# Shaping a minibinder against an archaeal KH domain-containing protein

The target was a KH domain-containing protein from Archaea, or possibly one domain of it: MNTKVVFDINVLNIMKTFDNVTHAKLKDCIVEEEKIIFIVSENELSKAIGKNASNVKRLAEILKKKIKIVEFSSDTLKLIKNFIHPLKADNIYEENGIVVLESADSKVKGLLIGRAAQNLRKLEEYIRRYVDVKEIKVV

The starting binder had 68 residues: SKNKAHELIMELLLGLVDIYQPLEKLKKELEEAGDPEAPEVEEIAEEVREILRKLMEERRKLLSEENQ

This is the structural model for those sequences.
Amino acid sequence: MNTKVVFDINVLNIMKTFDNVTHAKLKDCIVEEEKIIFIVSENELSKAIGKNASNVKRLAEILKKKIKIVEFSSDTLKLIKNFIHPLKADNIYEENGIVVLESADSKVKGLLIGRAAQNLRKLEEYIRRYVDVKEIKVV
Amino acid sequence: SKNKAHELIMELLLGLVDIYQPLEKLKKELEEAGDPEAPEVEEIAEEVREILRKLMEERRKLLSEENQ
Repeated sequence: MNTKVVFDINVLNIMKTFDNVTHAKLKDCIVEEEKIIFIVSENELSKAIGKNASNVKRLAEILKKKIKIVEFSSDTLKLIKNFIHPLKADNIYEENGIVVLESADSKVKGLLIGRAAQNLRKLEEYIRRYVDVKEIKVV
Repeated sequence: SKNKAHELIMELLLGLVDIYQPLEKLKKELEEAGDPEAPEVEEIAEEVREILRKLMEERRKLLSEENQ
């Protein structure tokens, strides 16, 4: 018995909607229960967002989810910086495949980590789509 | 940096979605009408889904191979 792999056509339809609204070059799309993250090619961020966030507002209206647009980078630290926006770390560095996010602000650290480290585990999951990182820490 | 192959696969995927969407609409309409052609349209839709699946898989491989 040959079982065909069922793929999620919903993701493809979401990518098509993004293309129709923005015409920005899309690298990847991460669909979650409450939000969609669109990862766009370098230098496509302004085009994807649109004037006065017009494209983001339209995408949110059509797709009925929160929209986040992240600019891709081949530099791992820059990519992580882009994913955590609007949060900012005081310093970001890598040693032996471990990325460290430093912040003196305990509120920022709490938001980066999230309850039961869920935000930090999600960040690791997102980055691992593109780059092999051993761990992301917040100090 | 340059990921021309990924861009071309994305163009192919977006184009095939434009074909796939009316194909699924046709299948749904035939099924609701009890039309005997519904199974044949479903077979065609499955072939397009398989092509989409393969392209999505290749796209995923290209994304994971971009270690810079």

However plausible they look, the structures and binding effects described here were predicted, not measured.

## Contacts along both helices

The first variant combined L14→R and E46→Y. Relative to the template (the best design so far, here the starting binder), it was predicted to strongly disfavor complex formation. Binder L14, in helix 1, had rested against target M15, K16 and D19, while E46, in helix 2, had no lasting partner. The variant could not be placed reliably, though arginine near target K16 may have brought repulsion.

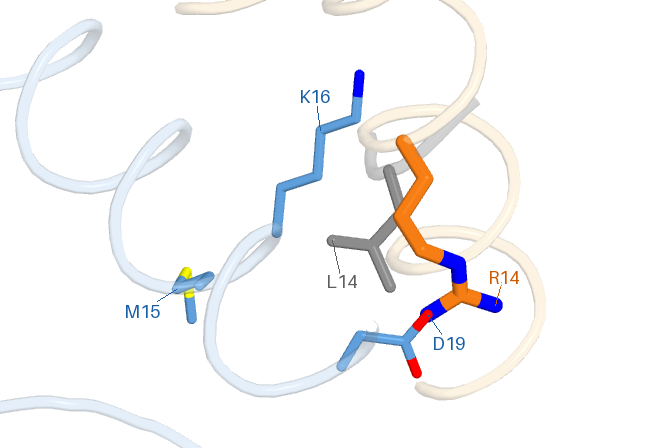
L14→R beside target M15, K16 and D19, with the old side chain gray, the new one orange and target residues blue. Here and below, any dashes link polar atoms that lie close in one sampled model; only those that persist from model to model count as bonds in the text.

Next came L13→P, E46→M and L63→F: a much worse binder, by prediction. Binder L13 had touched target L12, and L63 had met target K27, D28 and Y130. No dependable binding mode emerged. Proline disrupts helices, making it a reasonable suspect.

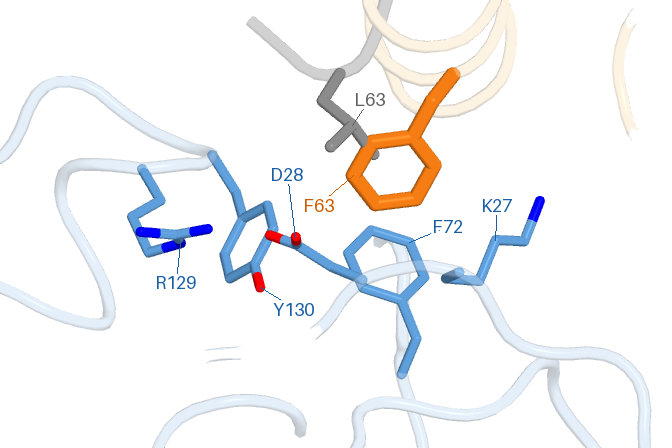
L63→F with target K27, D28, F72, R129 and Y130.

Predicted binding after N3→S, E7→I and L63→E was far worse than the template's. Binder N3 and E7 had only grazed target K27 and K25, respectively. The variant's placement was uncertain, but glutamate at 63 may have suffered from sitting near the acidic target D28.

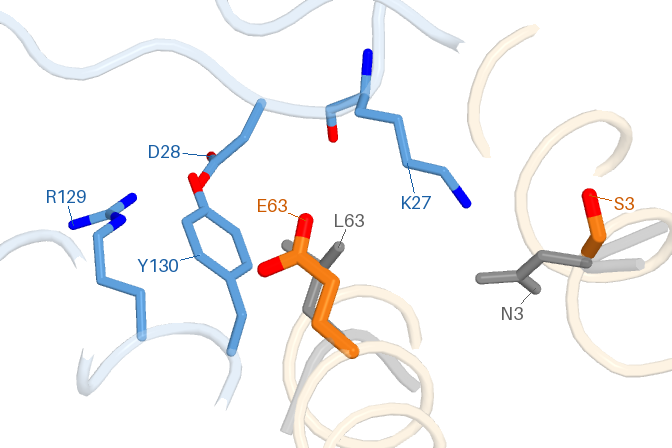
L63→E and N3→S, overlaid on the template's pose, with target K27, D28, R129 and Y130.

## The binder's tail and target F72

For D18→E with E66→F, the prediction was essentially no change in affinity. Binder E18 kept the salt bridge to target K16, and F66 reached target F72 from a previously idle position. The added contact brought no evident gain, and the template stayed.

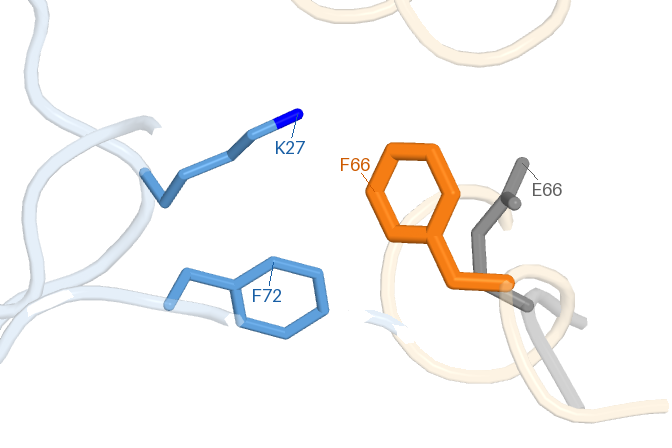
E66→F with target K27 and F72.

Compared with the template, E46→Y and N67→I seemed to leave modelled complex formation unaffected, and neither was kept. Binder Y46 found no steady partner. N67 had skimmed target Y130 and V131, whereas I67 settled against both, plus F72 and S74. That E46→Y was tolerated here suggested L14→R had been the first variant's problem.

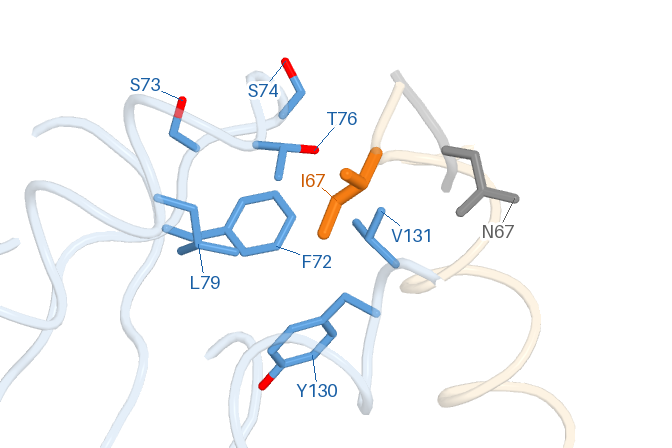
N67→I with target F72, S73, S74, T76, L79, Y130 and V131.

## The patch around target F7 and L12

M56→R with E66→P gave what was predicted to be a far worse binder. Binder M56 had touched target L12; arginine kept that contact, reached V11 and formed a salt bridge with D8. Position 66 still had no stable partner. Partly burying a charge, or putting proline in helix 2, may have outweighed the new bridge.

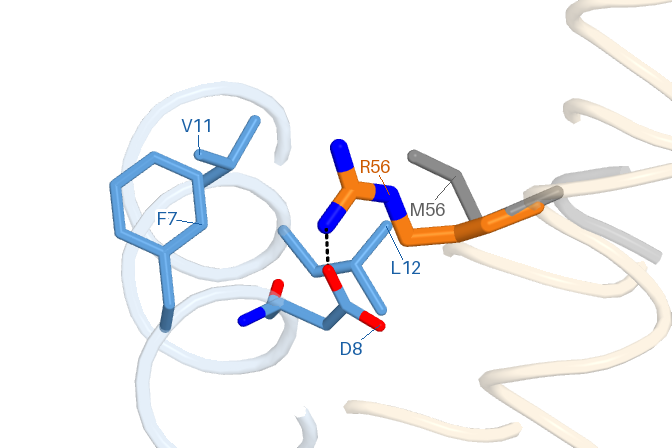
M56→R with target F7, D8, V11 and L12.

Computed binding after R49→I and M56→Y was better than the template's. Binder I49 kept arginine's contact with target F7 and added I9, while Y56 extended beyond target L12 to V5 and F7. Branched and aromatic side chains plausibly covered this nonpolar patch more fully. Both mutations entered the template.

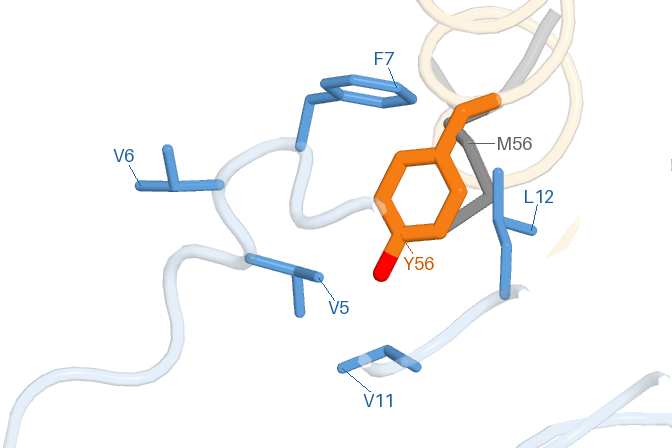
M56→Y with target V5, V6, F7, V11 and L12.

For D18→E with L52→F, the predicted outcome was a large loss of affinity. Binder L52 had sat against target F7 and L12; phenylalanine met V11, L12 and M15 instead. The binder shifted, position 18 lost its salt bridge, and binder N3 and H6 let go of target K27. Since D18→E had been tolerated earlier, the bulky ring was the likelier cause.

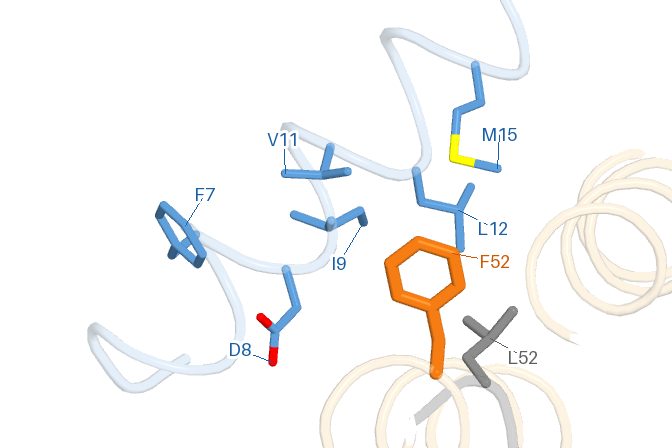
L52→F with target F7, D8, I9, V11, L12 and M15.

## From target R129 to the center of the interface

Against the template, S64→R and E66→I were predicted to favor complex formation. Binder S64 had hardly reached target R129. Arginine hydrogen-bonded to the backbones of target R128 and R129, leaned on Y130 and formed a salt bridge with D132. Binder I66 gained a contact with target F72. Each side chain seemed to suit its surroundings, and both were carried forward.

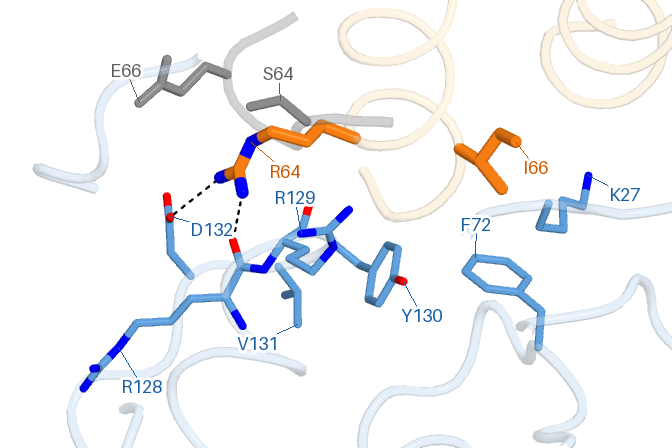
S64→R and E66→I with target K27, F72, R128, R129, Y130, V131 and D132.

Then came L14→I, Y20→V and R59→Y: a much poorer binder in the prediction. Binder I14 lost target M15, and V20 scarcely reached target I9, where tyrosine had rested. Binder Y59 touched target M15 and hydrogen-bonded to the backbones of K27 and D28, but gave up arginine's salt bridge to D28. Any of these losses could have mattered.

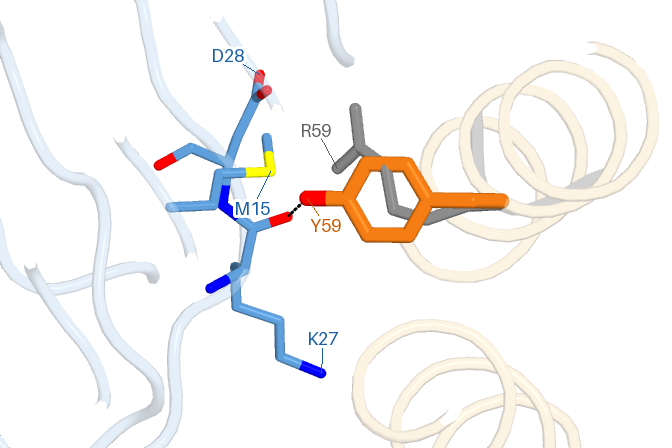
R59→Y with target M15, K27 and D28.

After L13→N and L52→H, predicted binding was worse than the template's. Binder N13 still touched target L12, and H52 added target I9 to F7 and L12. The contacts survived, but polar side chains were probably poorer partners than leucine for this greasy surface.

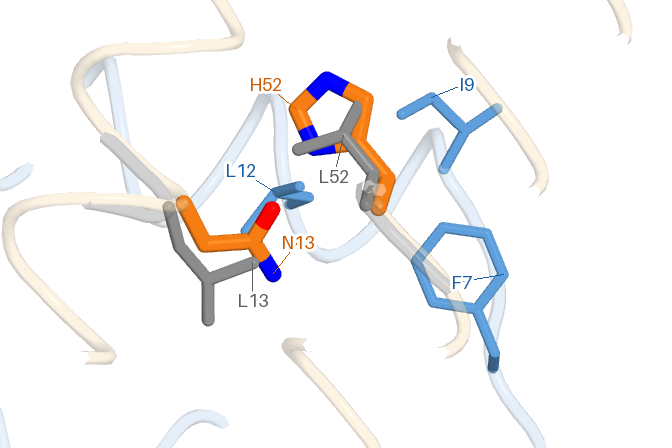
L52→H and L13→N with target F7, I9 and L12.

For L13→I, L63→I and N67→M, the computed outcome was a gain of affinity. Binder I13 stayed on target L12, and I63 kept target D28, F72 and Y130 while losing K27. Binder M67 added target F72 and T76 to asparagine's S74, Y130 and V131. Flexible, nonpolar methionine may have fitted this partly aromatic site well, although its effect was not isolated. All three joined the template.

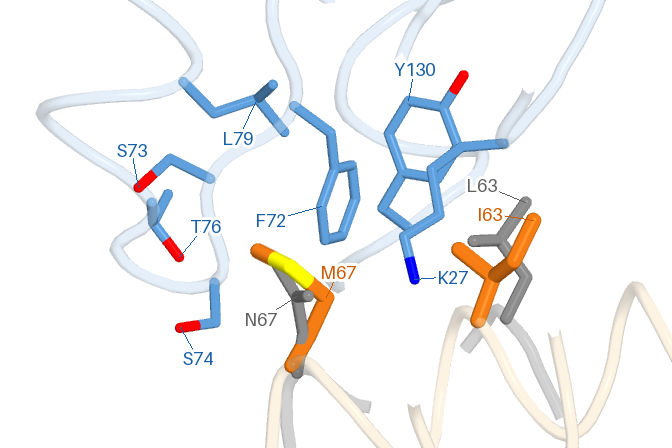
N67→M and L63→I with target K27, F72, S73, S74, T76, L79 and Y130.

Relative to that template, R60→P and I66→V appeared to disfavor modelled complex formation. Binder R60 had only brushed target V5, and proline made no steady contact. The shorter V66 largely withdrew from target F72. A distorted helix, looser packing or both could have been responsible.

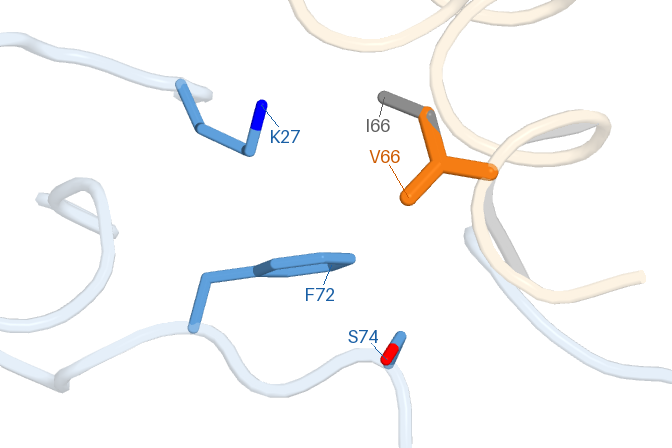
I66→V with target K27, F72 and S74.

## Around target M15 and along binder helix 2

L14→W with R53→F was expected to make a weaker binder. Tryptophan touched target M15, K16 and D19, as leucine had, while binder F53 lost arginine's contact with target F7. Binder M10 also left target L26, perhaps because the large ring at 14 disturbed its neighbors.

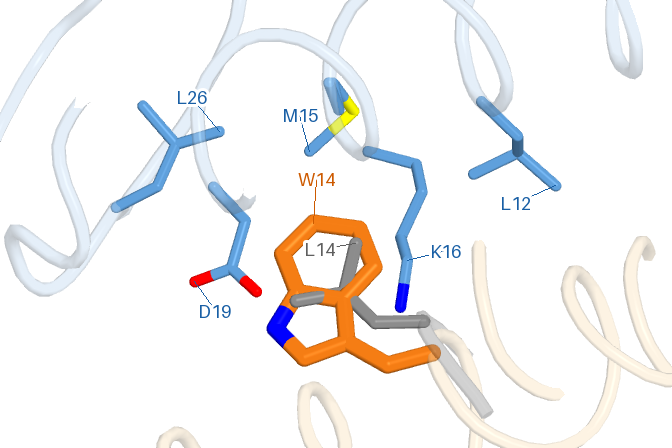
L14→W with target L12, M15, K16, D19 and L26.

Modelled binding after R53→K, Y56→L and E57→D fell below the template's. Binder K53 kept target F7, L56 kept target F7 and L12, and D57 lost only a faint touch on target V5. These contacts explained little, though elsewhere binder I13 lost target L12 and binder I49 lost target I9.

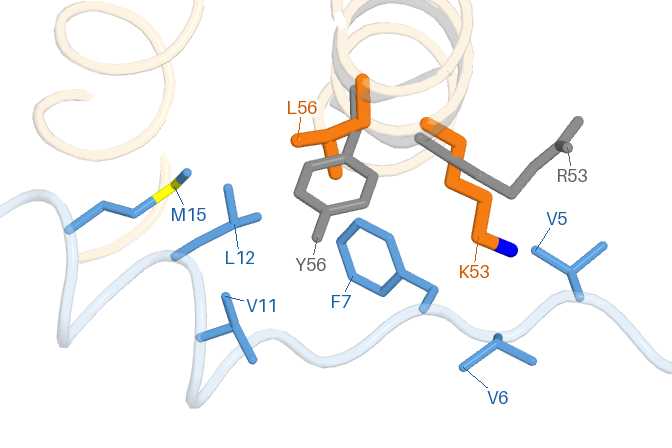
Y56→L and R53→K with target V5, V6, F7, V11, L12 and M15.

For D18→E with M67→W, the prediction was a steep loss of affinity. Binder E18 retained the salt bridge to target K16. Binder W67 reached further than methionine, to target S73 and L79, and hydrogen-bonded to T76 and the S74 backbone. Those gains did not explain the outcome, but binder I63 lost target F72, hinting at crowding.

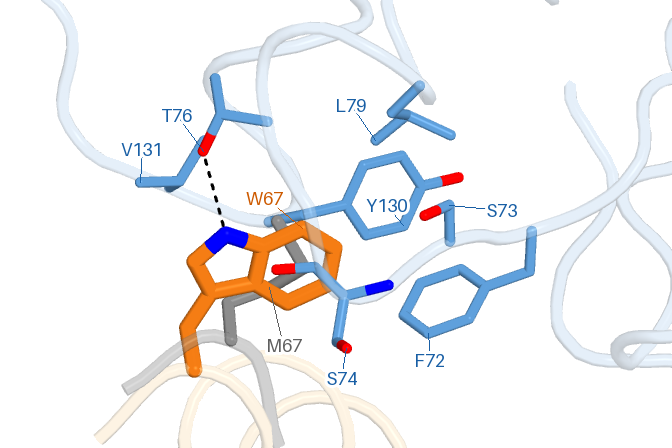
M67→W with target F72, S73, S74, T76, L79, Y130 and V131.

Compared with the template, L14→W, R60→H and R64→A were predicted to disfavor complex formation. Binder W14 added target L26, and H60 engaged target V5, R129 and Y130 from a barely involved position. However, A64 gave up arginine's backbone hydrogen bonds and its salt bridge to target D132, and binder M10 again lost target L26. These losses apparently outweighed the gains.

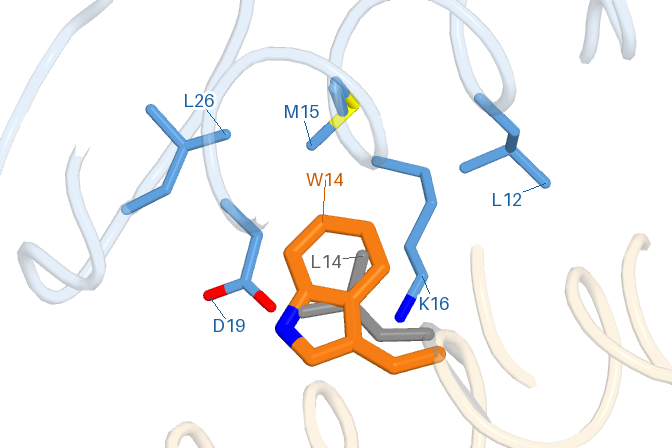
L14→W in this variant, with target L12, M15, K16, D19 and L26.

M10→W with R53→N produced a far weaker predicted binder. Binder W10 kept target L26 and added M15, while N53 stayed on target F7 and hydrogen-bonded to its backbone. Yet binder H6 lost its hydrogen bond to target K27, and binder I13 and L14 lost target L12 and M15, respectively. Tryptophan may have wedged helix 1 out of position.

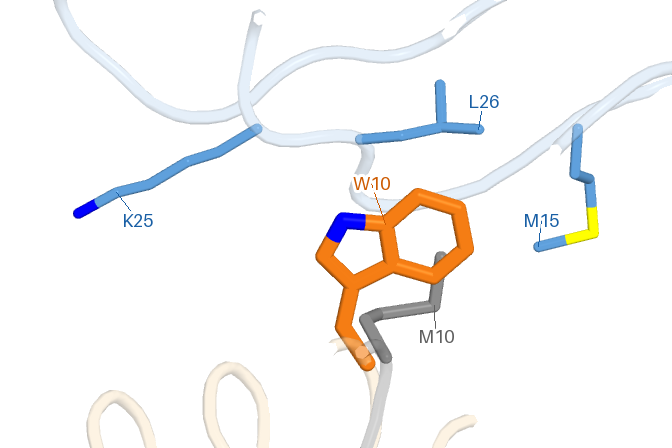
M10→W with target M15, K25 and L26.

## The whole interface

The best design carried L13→I, R49→I, M56→Y, L63→I, S64→R, E66→I and N67→M. Its interface was modelled with confidence, and it was predicted to bind far better than the starting binder.

Its sequence was: SKNKAHELIMELILGLVDIYQPLEKLKKELEEAGDPEAPEVEEIAEEVIEILRKLYEERRKLIREIMQ

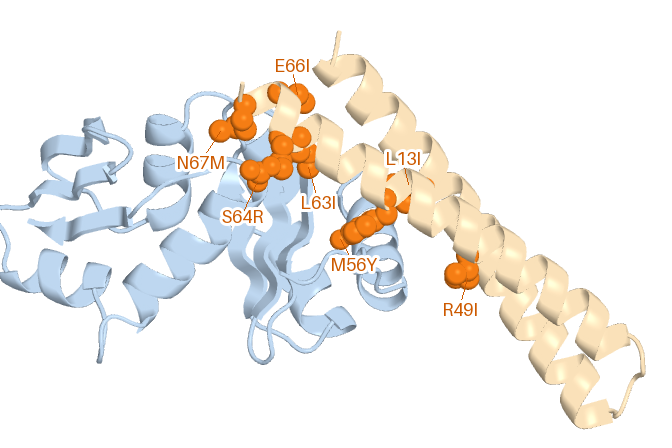
The final complex, with the target pale blue, the binder pale orange and side chains that differ from the start as orange spheres.

The predictions favored a closely fitted nonpolar center. Binder I13, V17, Y20, I49, L52 and Y56 covered the patch formed by target F7, I9 and L12, while binder M10 and L14 met target L26 and M15. Near the tail, the medium-sized nonpolar I63, I66 and M67 gathered around target F72.

Around that center, the favored design matched polar partners. Binder D18 paired with target K16, binder R59 with target D28, and binder R64 with target D132 and the nearby backbone. Binder H6 hydrogen-bonded to the backbone of target K27.

Because mutations came in groups, lessons about single positions remained inferences. On the binder, the predictions argued against proline in the helices, polar replacements at 13 and 52, charge at 14, 56 and 63, and removal of the arginines at 59 and 64. Large rings at 10, 14, 52 and 67 also fared poorly, even when they added contacts. The predictions favored side chains that filled their own site while leaving the main neighboring contacts intact.